User: A loop methionine, flanked by an isoleucine and a proline, marks this site on the RelE toxin of an alphaproteobacterial RelE/RelB toxin-antitoxin system.

The target is: MHAVIETNAYLSAAKDAGMSDHERTAVVDMIAANPQIGEIMPGCGGARKLRFAKPGKGKSGGYRVISYFAGDDIPVFLLTVFGKGEKVSLSQGERNALAALTKTLRSTL

The starting antibody Fv is: VH: QVQLVQSGAEVKKPGASVKVSCKAFGYTFTFYYIHWVRQAPGQGLEWVGWILPDNGGTNYAQKFQGRVTMTRDTSISTAYMELSRLRSDDTAVYYCARYDIFTDSLDIWGQGTMVTVSS VL: DIQMTQSPSSVSASVGDRVTIACRASESKNITVNWYQQRPGKAPQLLIYADDELHSGVPSRFSGSGSGTDFTLTINSLQPEDFATYYCQQSTGYPWTFGGGTKLEIK

In silico complex, binder last:
């Protein structure tokens, strides 16, 4: 099981998205079991996106969790999360903010 | 305008290789995966693989592993797919398509490149 | 691999009809389905993503639905320009796979 850190930004975003404590725990457990899960987000400093779907029929949407895996000896950082909704694209500023965050995490580790 | 423009049709003999290009316009090339999908005449769509122009990473369908190579040149916003040791059942239209990670879909498609492999 | 089984393989319908196309996945684990339209001689175009979200510029007569392993594309009030082949596609796991297609012919 890999160590996982829920950052303050992630916890704030999870609250805003309406994630329950149970859902937060399930995300942590899934990433701890597979720390490189998800697709690399272009232009975001190596951050990854994974879709965490709620159990249930008729829904493909759920949460889009943004994580950062820097190495086997380093915790996976949960950077932010988006809830289900209309199509979402990150602005250049948002991509730059994620890249800056991952760079900061790399430099302090 | 956002578009993908592919190289022209190719006619090849069995055993040869083909390299198809896909040039991106109107968007930041490194922000999106490029997927390759082929369609044999009168048939459905078959996923070949993807390249991430940002870092050059690739993922190929097992059927093509060892015969396909995907590359890119970020200075000219162009992706390439090379298929080697061609055989007649590789005859198809080869499409490149832009993948949007946030929608998990192929939202912009190139016009297609017909590759004909005949003896 | 996740197989996508699409039915019917072809359908003839009249302008104004309601047409429903079915797509079934071989596995039920968090399947996400997209739908594409391909007009004769043209590249595919995205219609629906994430099971039921309309892509920008797609007319509201198109709708998607489904859950688990069973997904549908519905065209309400069929128009002459809807003559095309339709493909479902799962984007849940690699390799990505497409349904066999449904050819829609206008009577």
């Amino acid at each position: 099981m890999h160590a996982v850190i829920e950052t303050n930004a992630y916890l704030s975003a999870a609250k805003d998205a309406g994630m329950s404590d149970h859902e937060r725990t399930a995300v942590v457990d899934m990433i701890a079991a597979n720390p490189q899960i998800g697709e690399i987000m272009p232009g975001c400093g190596g951050a990854r996106k994974l879709r965490f779907a709620k159990p249930g029929k008729g829904k493909s949407g759920g949460y889009r969790v943004i994580s950062y895996f820097a190495g086997d000896d380093i915790p996976v950082f949960l950077l932010t999360v988006f809830g289900k909704g209309e199509k979402v694209s990150l602005s250049q500023g948002e991509r730059n903010a994620l890249a800056a965050l991952t760079k900061t995490l790399r430099s302090t580790l | 305008q956002v578009q993908l423009v592919q190289s022209g049709a190719e006619v090849k003999k069995p055993g040869a290789s083909v390299k198809v290009s896909c040039k991106a316009f109107g968007y930041t090339f490194t922000f999106y995966y490029i997927h390759w999908v082929r369609q044999a005449p009168g048939q459905g769509l078959e996923w070949v693989g993807w390249i991430l122009p940002d870092n050059g990473g690739t993922n190929y369908a097992q059927k093509f592993q060892g015969r396909v190579t995907m590359t890119r040149d970020t200075s000219i916003s162009t992706a390439y797919m090379e298929l080697s040791r061609l055989r007649s059942d590789d005859t198809a239209v080869y499409y490149c398509a832009r993948y949007d990670i946030f929608t998990d879909s192929l939202d912009i498609w190139g016009q297609g490149t017909m590759v004909t492999v005949s003896s | 691999d996740i197989q996508m089984t699409q039915s019917p393989s072809s359908v003839s319908a009249s302008v104004g009809d309601r047409v429903t196309i079915a797509c079934r996945a071989s596995e039920s684990k968090n399947i996400t389905v997209n739908w594409y339209q391909q007009r004769p001689g043209k590249a595919p175009q995205l219609l629906i993503y994430a099971d039921d979200e309309l892509h920008s510029g797609v007319p509201s007569r198109f709708s998607g639905s489904g859950s688990g392993t069973d997904f549908t594309l519905t065209i309400n009030s069929l128009q002459p320009e809807d003559f095309a082949t339709y493909y479902c596609q799962q984007s849940t796991g690699y390799p990505w796979t497409f349904g066999g297609g449904t050819k829609l012919e206008i009577k």

How do they meet?

Expert: Every structure and binding effect here is computed rather than measured. Numbering is sequential along each chain, with HC and LC marking the antibody's heavy and light chains. In CDR-H3, HC I101 and HC F102 rest against that methionine, target M41, while HC D104 pairs with target K49 and R51.

User: With the start as the parent sequence, would HC D107F be expected to raise or lower binding?

Expert: Lower it sharply, most likely. HC D107 has no stable target contact, and the variant cannot be placed reliably, so contacts don't explain the loss. The aspartate may support the shape of CDR-H3.

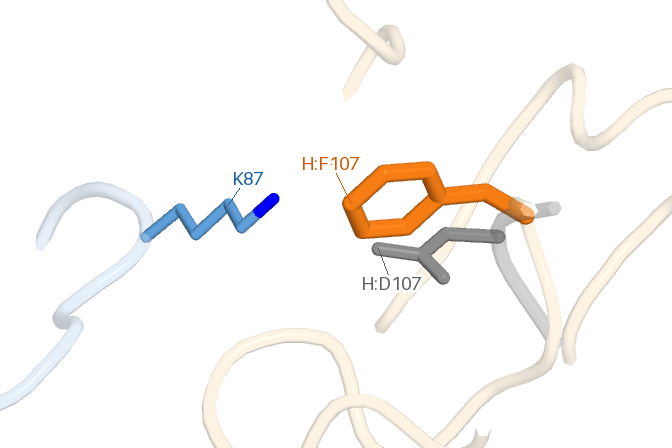
HC D107F is overlaid on the parent pose near target K87, with the old side chain gray, the new one orange and target residues blue. The close-ups each come from a single predicted structure, whose polar contacts are dashed; the description keeps to bonds found in a majority of the models.

User: Is the antibody a better or worse binder after LC Y94L?

Expert: It is predicted to bind worse. This CDR-L3 tyrosine lies against target E39 and hydrogen-bonds to it. The variant's pose is uncertain, but leucine cannot make that bond, which may matter in this parent sequence.

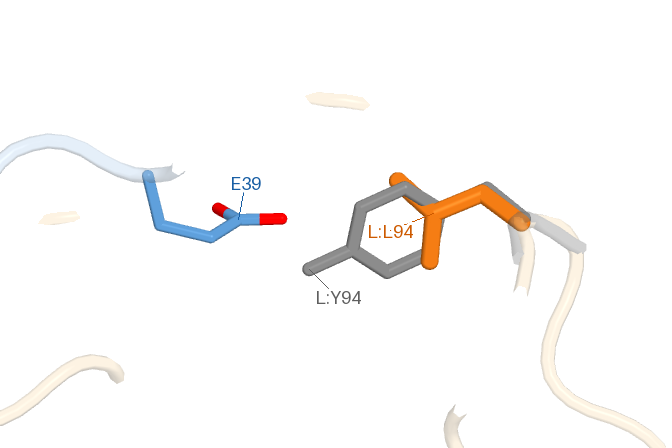
LC Y94L is overlaid on the parent pose beside target E39.

User: Is HC D100E predicted to strengthen or weaken binding?

Expert: It is predicted to strengthen it greatly, and the variant becomes the parent sequence. The CDR-H3 aspartate has no lasting contact, whereas glutamate, one methylene longer, reaches target V88 and S89. HC Y99 also settles against target E39, and HC T103 against V88. These gains apparently outweigh HC D104 losing its bridge to target R51 and approaching the like-charged E39.

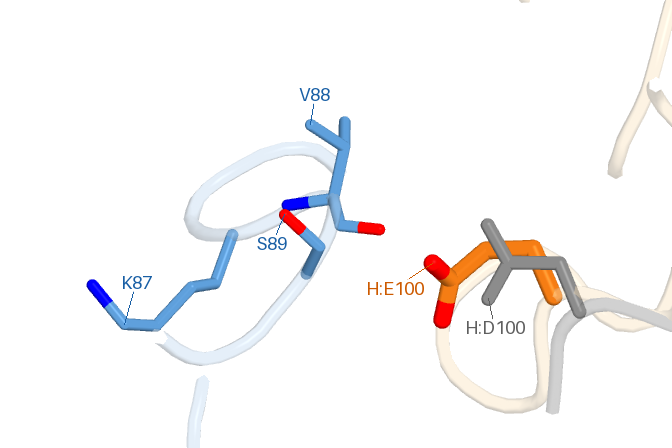
HC D100E is shown with target K87, V88 and S89.

User: Does HC Y33L favour binding or disfavour it?

Expert: It strongly disfavours it in the prediction. This CDR-H1 tyrosine covers target I40 and P42 and hydrogen-bonds to the I40 backbone. Leucine lacks both ring and hydroxyl, perhaps explaining why no reliable pose emerges.

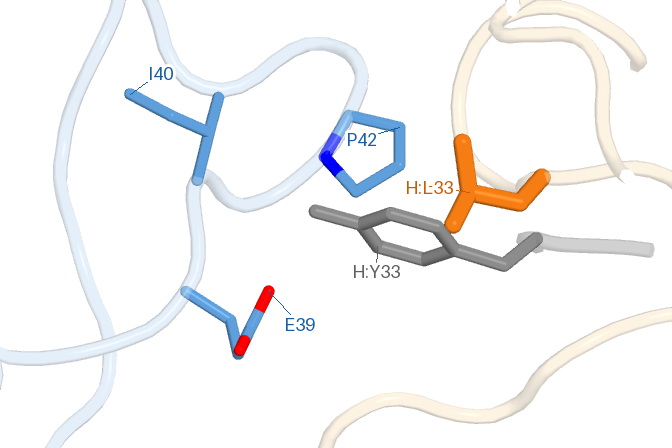
HC Y33L is shown with target E39, I40 and P42.

User: Does LC Y49L compromise or improve binding?

Expert: It compromises predicted binding. The framework tyrosine only grazes target V88, and leucine makes no stable contact. Elsewhere, LC N30 and LC T32 lose hydrogen bonds to target R51, and HC D104 switches its salt bridge from target R64 to R51. The ring may help position neighbouring loops.

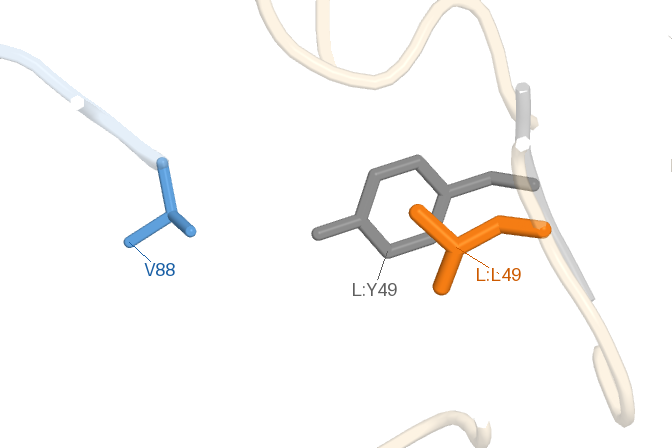
LC Y49L is shown with target V88.

User: Would HC E100R be expected to raise or lower binding?

Expert: Lower it greatly, most likely. Glutamate fits against target V88 and S89, while the arginine variant has no dependable pose. A longer, positive side chain probably suits this lysine- and arginine-rich site poorly.

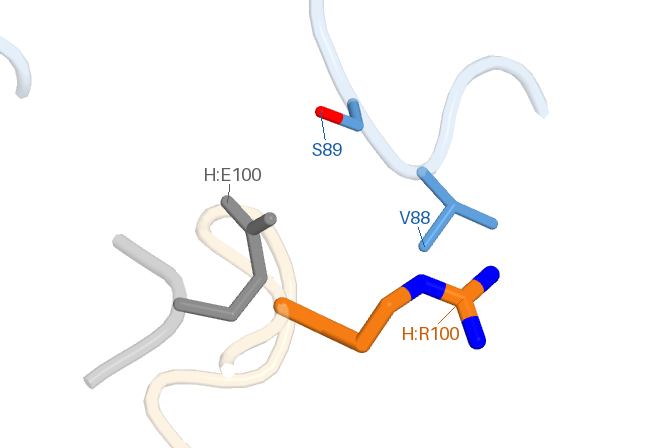
HC E100R is shown with target V88 and S89.

User: Is the current parent sequence a better or worse binder after LC Y94L?

Expert: Neither; it is predicted to bind about the same. The tyrosine's bond and packing with target E39 disappear, as do two LC hydrogen bonds to target R51. However, HC E100 gains a hydrogen bond to target S89, and HC D104 bridges to R51. HC D100E seems to make this substitution tolerable, though the tyrosine is kept.

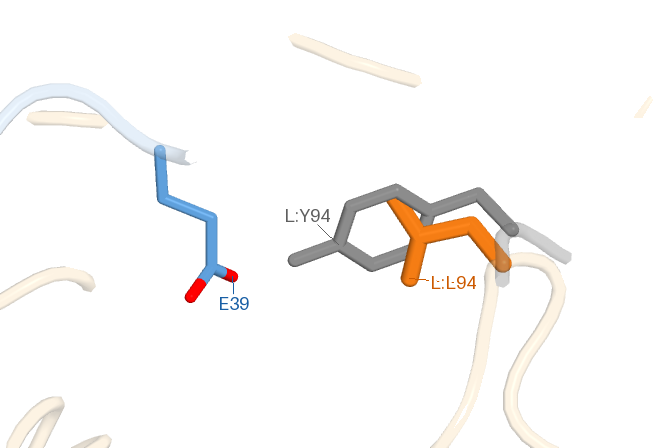
LC Y94L is shown with target E39.

User: Is HC Y32W predicted to strengthen or weaken binding?

Expert: Neither; predicted binding stays about the same, so tyrosine remains. Both rings merely brush target P42 and S89 from CDR-H1. Tryptophan also skims target R95, and HC E100 bonds to S89, apparently to little effect.

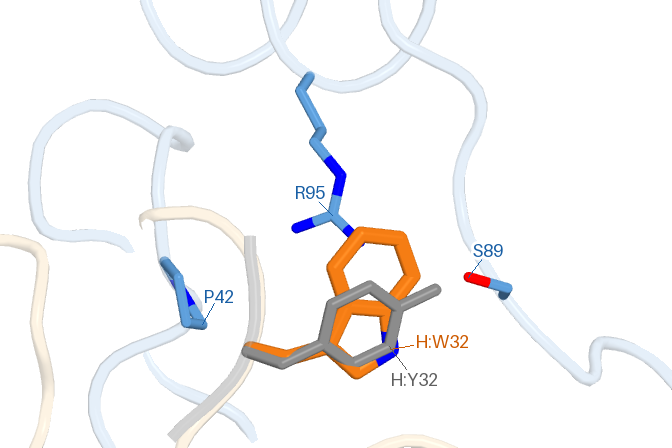
HC Y32W is shown with target P42, S89 and R95.

User: Does HC Y33R favour binding or disfavour it?

Expert: It is predicted to disfavour it heavily, with no trustworthy pose. Arginine can donate hydrogen bonds, but its flexible, charged side chain probably cannot reproduce tyrosine's fit on target I40 and P42 or its bond to the I40 backbone.

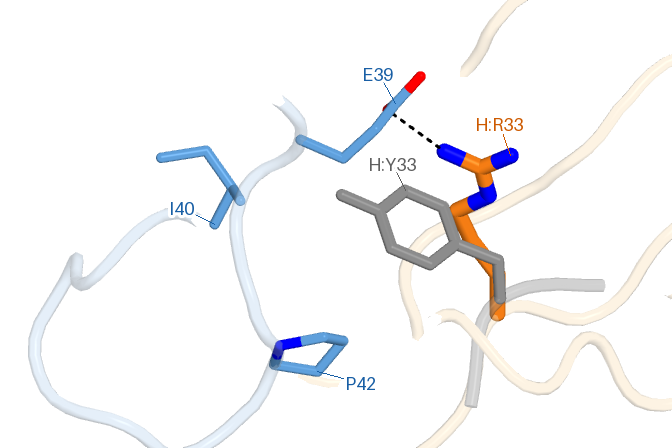
HC Y33R is shown with target E39, I40 and P42.

User: Does HC F102L compromise or improve binding?

Expert: It is a predicted improvement and joins the parent sequence. Leucine keeps the backbone hydrogen bond to target R64 and the packing on V88, S89 and L90, while giving up M41 and I66 and adding K87. HC Y32 and HC E100 gain hydrogen bonds to target S89, and LC A50 meets target K84. The smaller hydrophobe may let the antibody sit closer to this target loop.

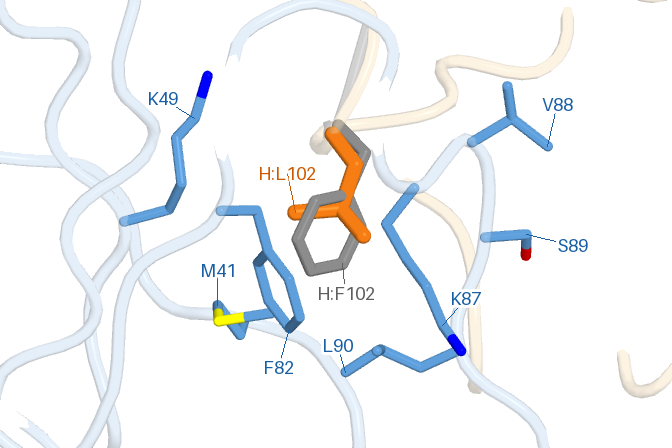
HC F102L is shown with target M41, F82 and K87 through L90.

User: Would HC T103E be expected to raise or lower binding?

Expert: Lower it, most likely. The CDR-H3 threonine sits against target V88, whereas glutamate only grazes V88 and R51. HC D104 trades target R64 for R51, and HC L52 and HC D54 lose contacts with target I40 and G43. The longer, charged side chain may shift the whole fit.

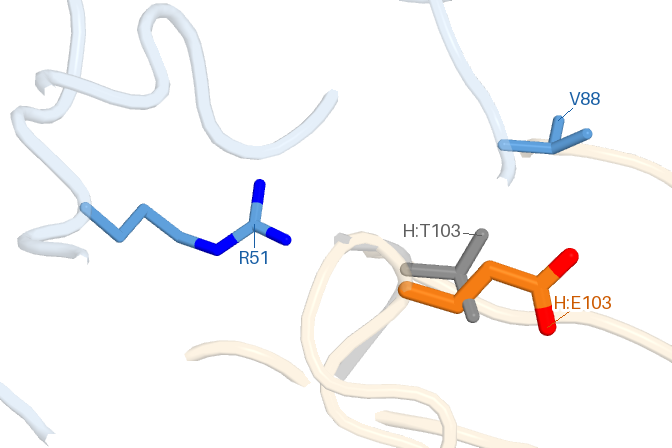
HC T103E is shown with target R51 and V88.

User: Is the antibody a better or worse binder after HC I101D?

Expert: It is modelled as a worse one. Aspartate keeps the backbone bond to target K49 and gains a salt bridge with target R95, but isoleucine's packing on E39, M41 and K49 is gone. The new charge pair seemingly cannot replace that nonpolar surface.

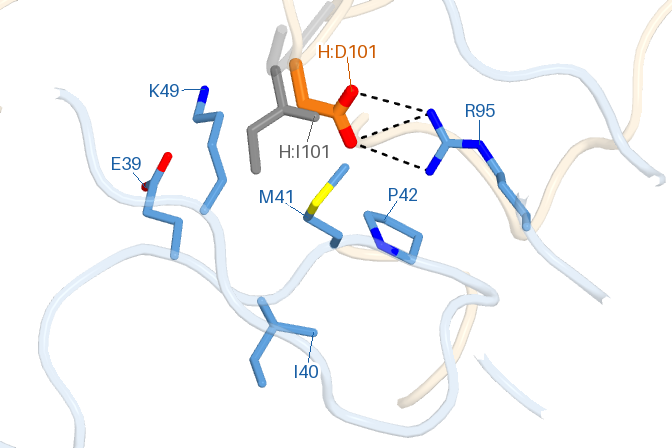
HC I101D is shown with target E39, M41, K49 and R95.

User: Is HC D104Y predicted to strengthen or weaken binding?

Expert: It is predicted to weaken it severely, leaving the pose unresolved. The aspartate bridges target K49 and R64, which neutral, bulky tyrosine cannot do. Those attractions probably outweigh any repulsion from nearby target E39.

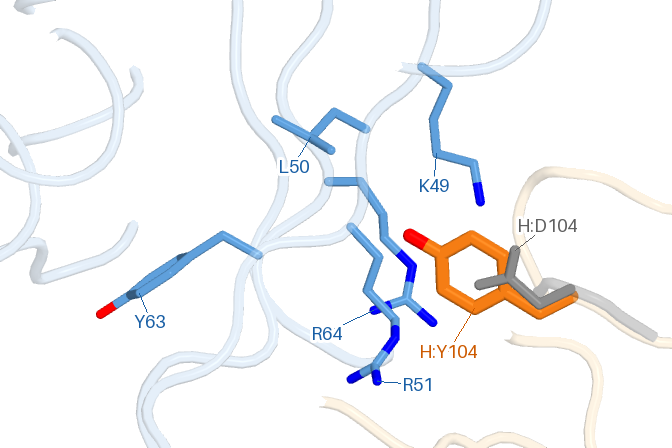
HC D104Y is overlaid on the parent pose near target K49, R51 and R64.

User: Does HC Y33F favour binding or disfavour it?

Expert: It strongly disfavours computed binding, and no convincing pose emerges. Phenylalanine keeps a ring that could cover target I40 and P42, removing only the hydroxyl. Alongside the leucine and arginine trials, this suggests that a precisely placed hydrogen bond to the I40 backbone matters.

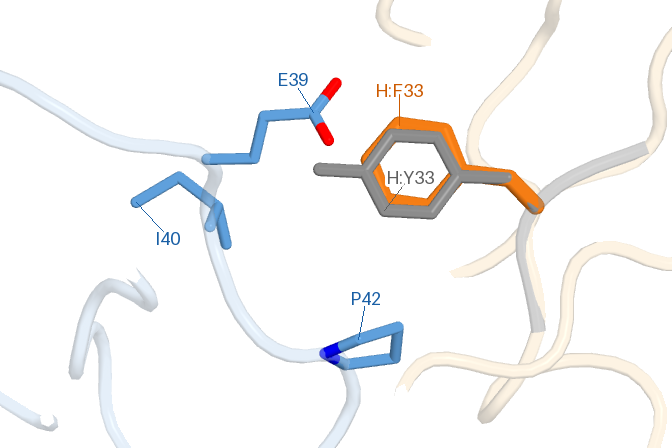
HC Y33F is overlaid on the parent pose near target E39, I40 and P42.

User: Does LC T32E compromise or improve binding?

Expert: It improves predicted binding and is carried forward. The CDR-L1 threonine leans on target R51; glutamate keeps that contact and adds salt bridges to R51 and R64. LC N30 loses a hydrogen bond to R51, while LC A50 gains a backbone bond to target K84. Matching two arginines with an acid plausibly drives the gain.

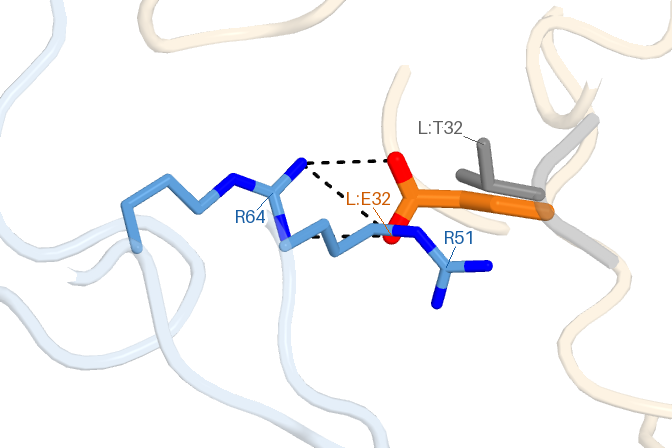
LC T32E is shown with target R51 and R64.

User: Would HC E100D be expected to raise or lower binding?

Expert: Lower it substantially, most likely. Glutamate lies against target V88 and S89 and hydrogen-bonds to S89, but aspartate scarcely reaches V88. HC Y32 also loses its bond to S89, and HC L102 its backbone bond to target R64. Since the charge is unchanged, reach appears decisive.

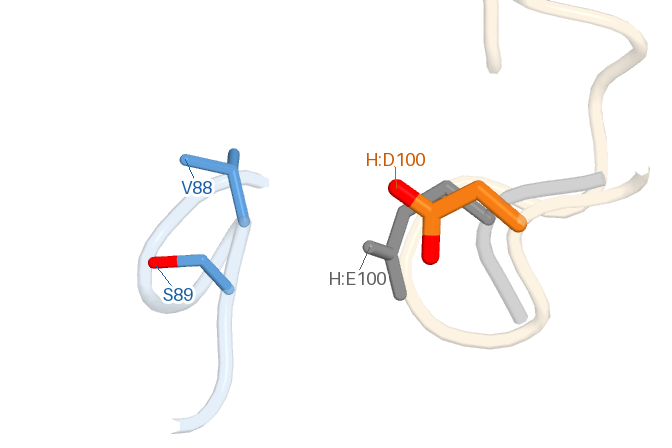
HC E100D is shown with target V88 and S89.

User: Which design ranks highest overall?

Expert: The one carrying HC D100E, HC F102L and LC T32E. It is predicted to bind far better than the start, with a confidently modelled interface.

Its sequence is: VH: QVQLVQSGAEVKKPGASVKVSCKAFGYTFTFYYIHWVRQAPGQGLEWVGWILPDNGGTNYAQKFQGRVTMTRDTSISTAYMELSRLRSDDTAVYYCARYEILTDSLDIWGQGTMVTVSS VL: DIQMTQSPSSVSASVGDRVTIACRASESKNIEVNWYQQRPGKAPQLLIYADDELHSGVPSRFSGSGSGTDFTLTINSLQPEDFATYYCQQSTGYPWTFGGGTKLEIK

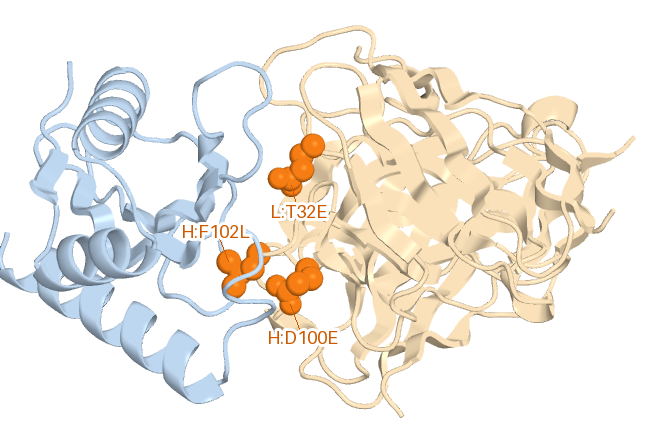
The final complex is shown with the target pale blue, the antibody pale orange and side chains that differ from the start as orange spheres.

User: What does this target want from a binder?

Expert: The predictions favour acids at HC 104 and LC 32, facing target K49, R51 and R64. Along the target loop around V88 and S89, they favour glutamate at HC 100, leucine over phenylalanine at HC 102, and threonine over glutamate at HC 103. Around target M41, they favour hydrophobic isoleucine at HC 101 and tyrosine, with its hydroxyl, at HC 33.

They argue against shortening HC E100 or swapping it for arginine, and against adding acids at HC 101 or HC 103 merely because the site is basic. HC D107 and LC Y49 seem worth keeping despite little direct contact. HC 32 tolerates tryptophan, while LC 94 tolerates leucine only in the trial with HC E100 in place.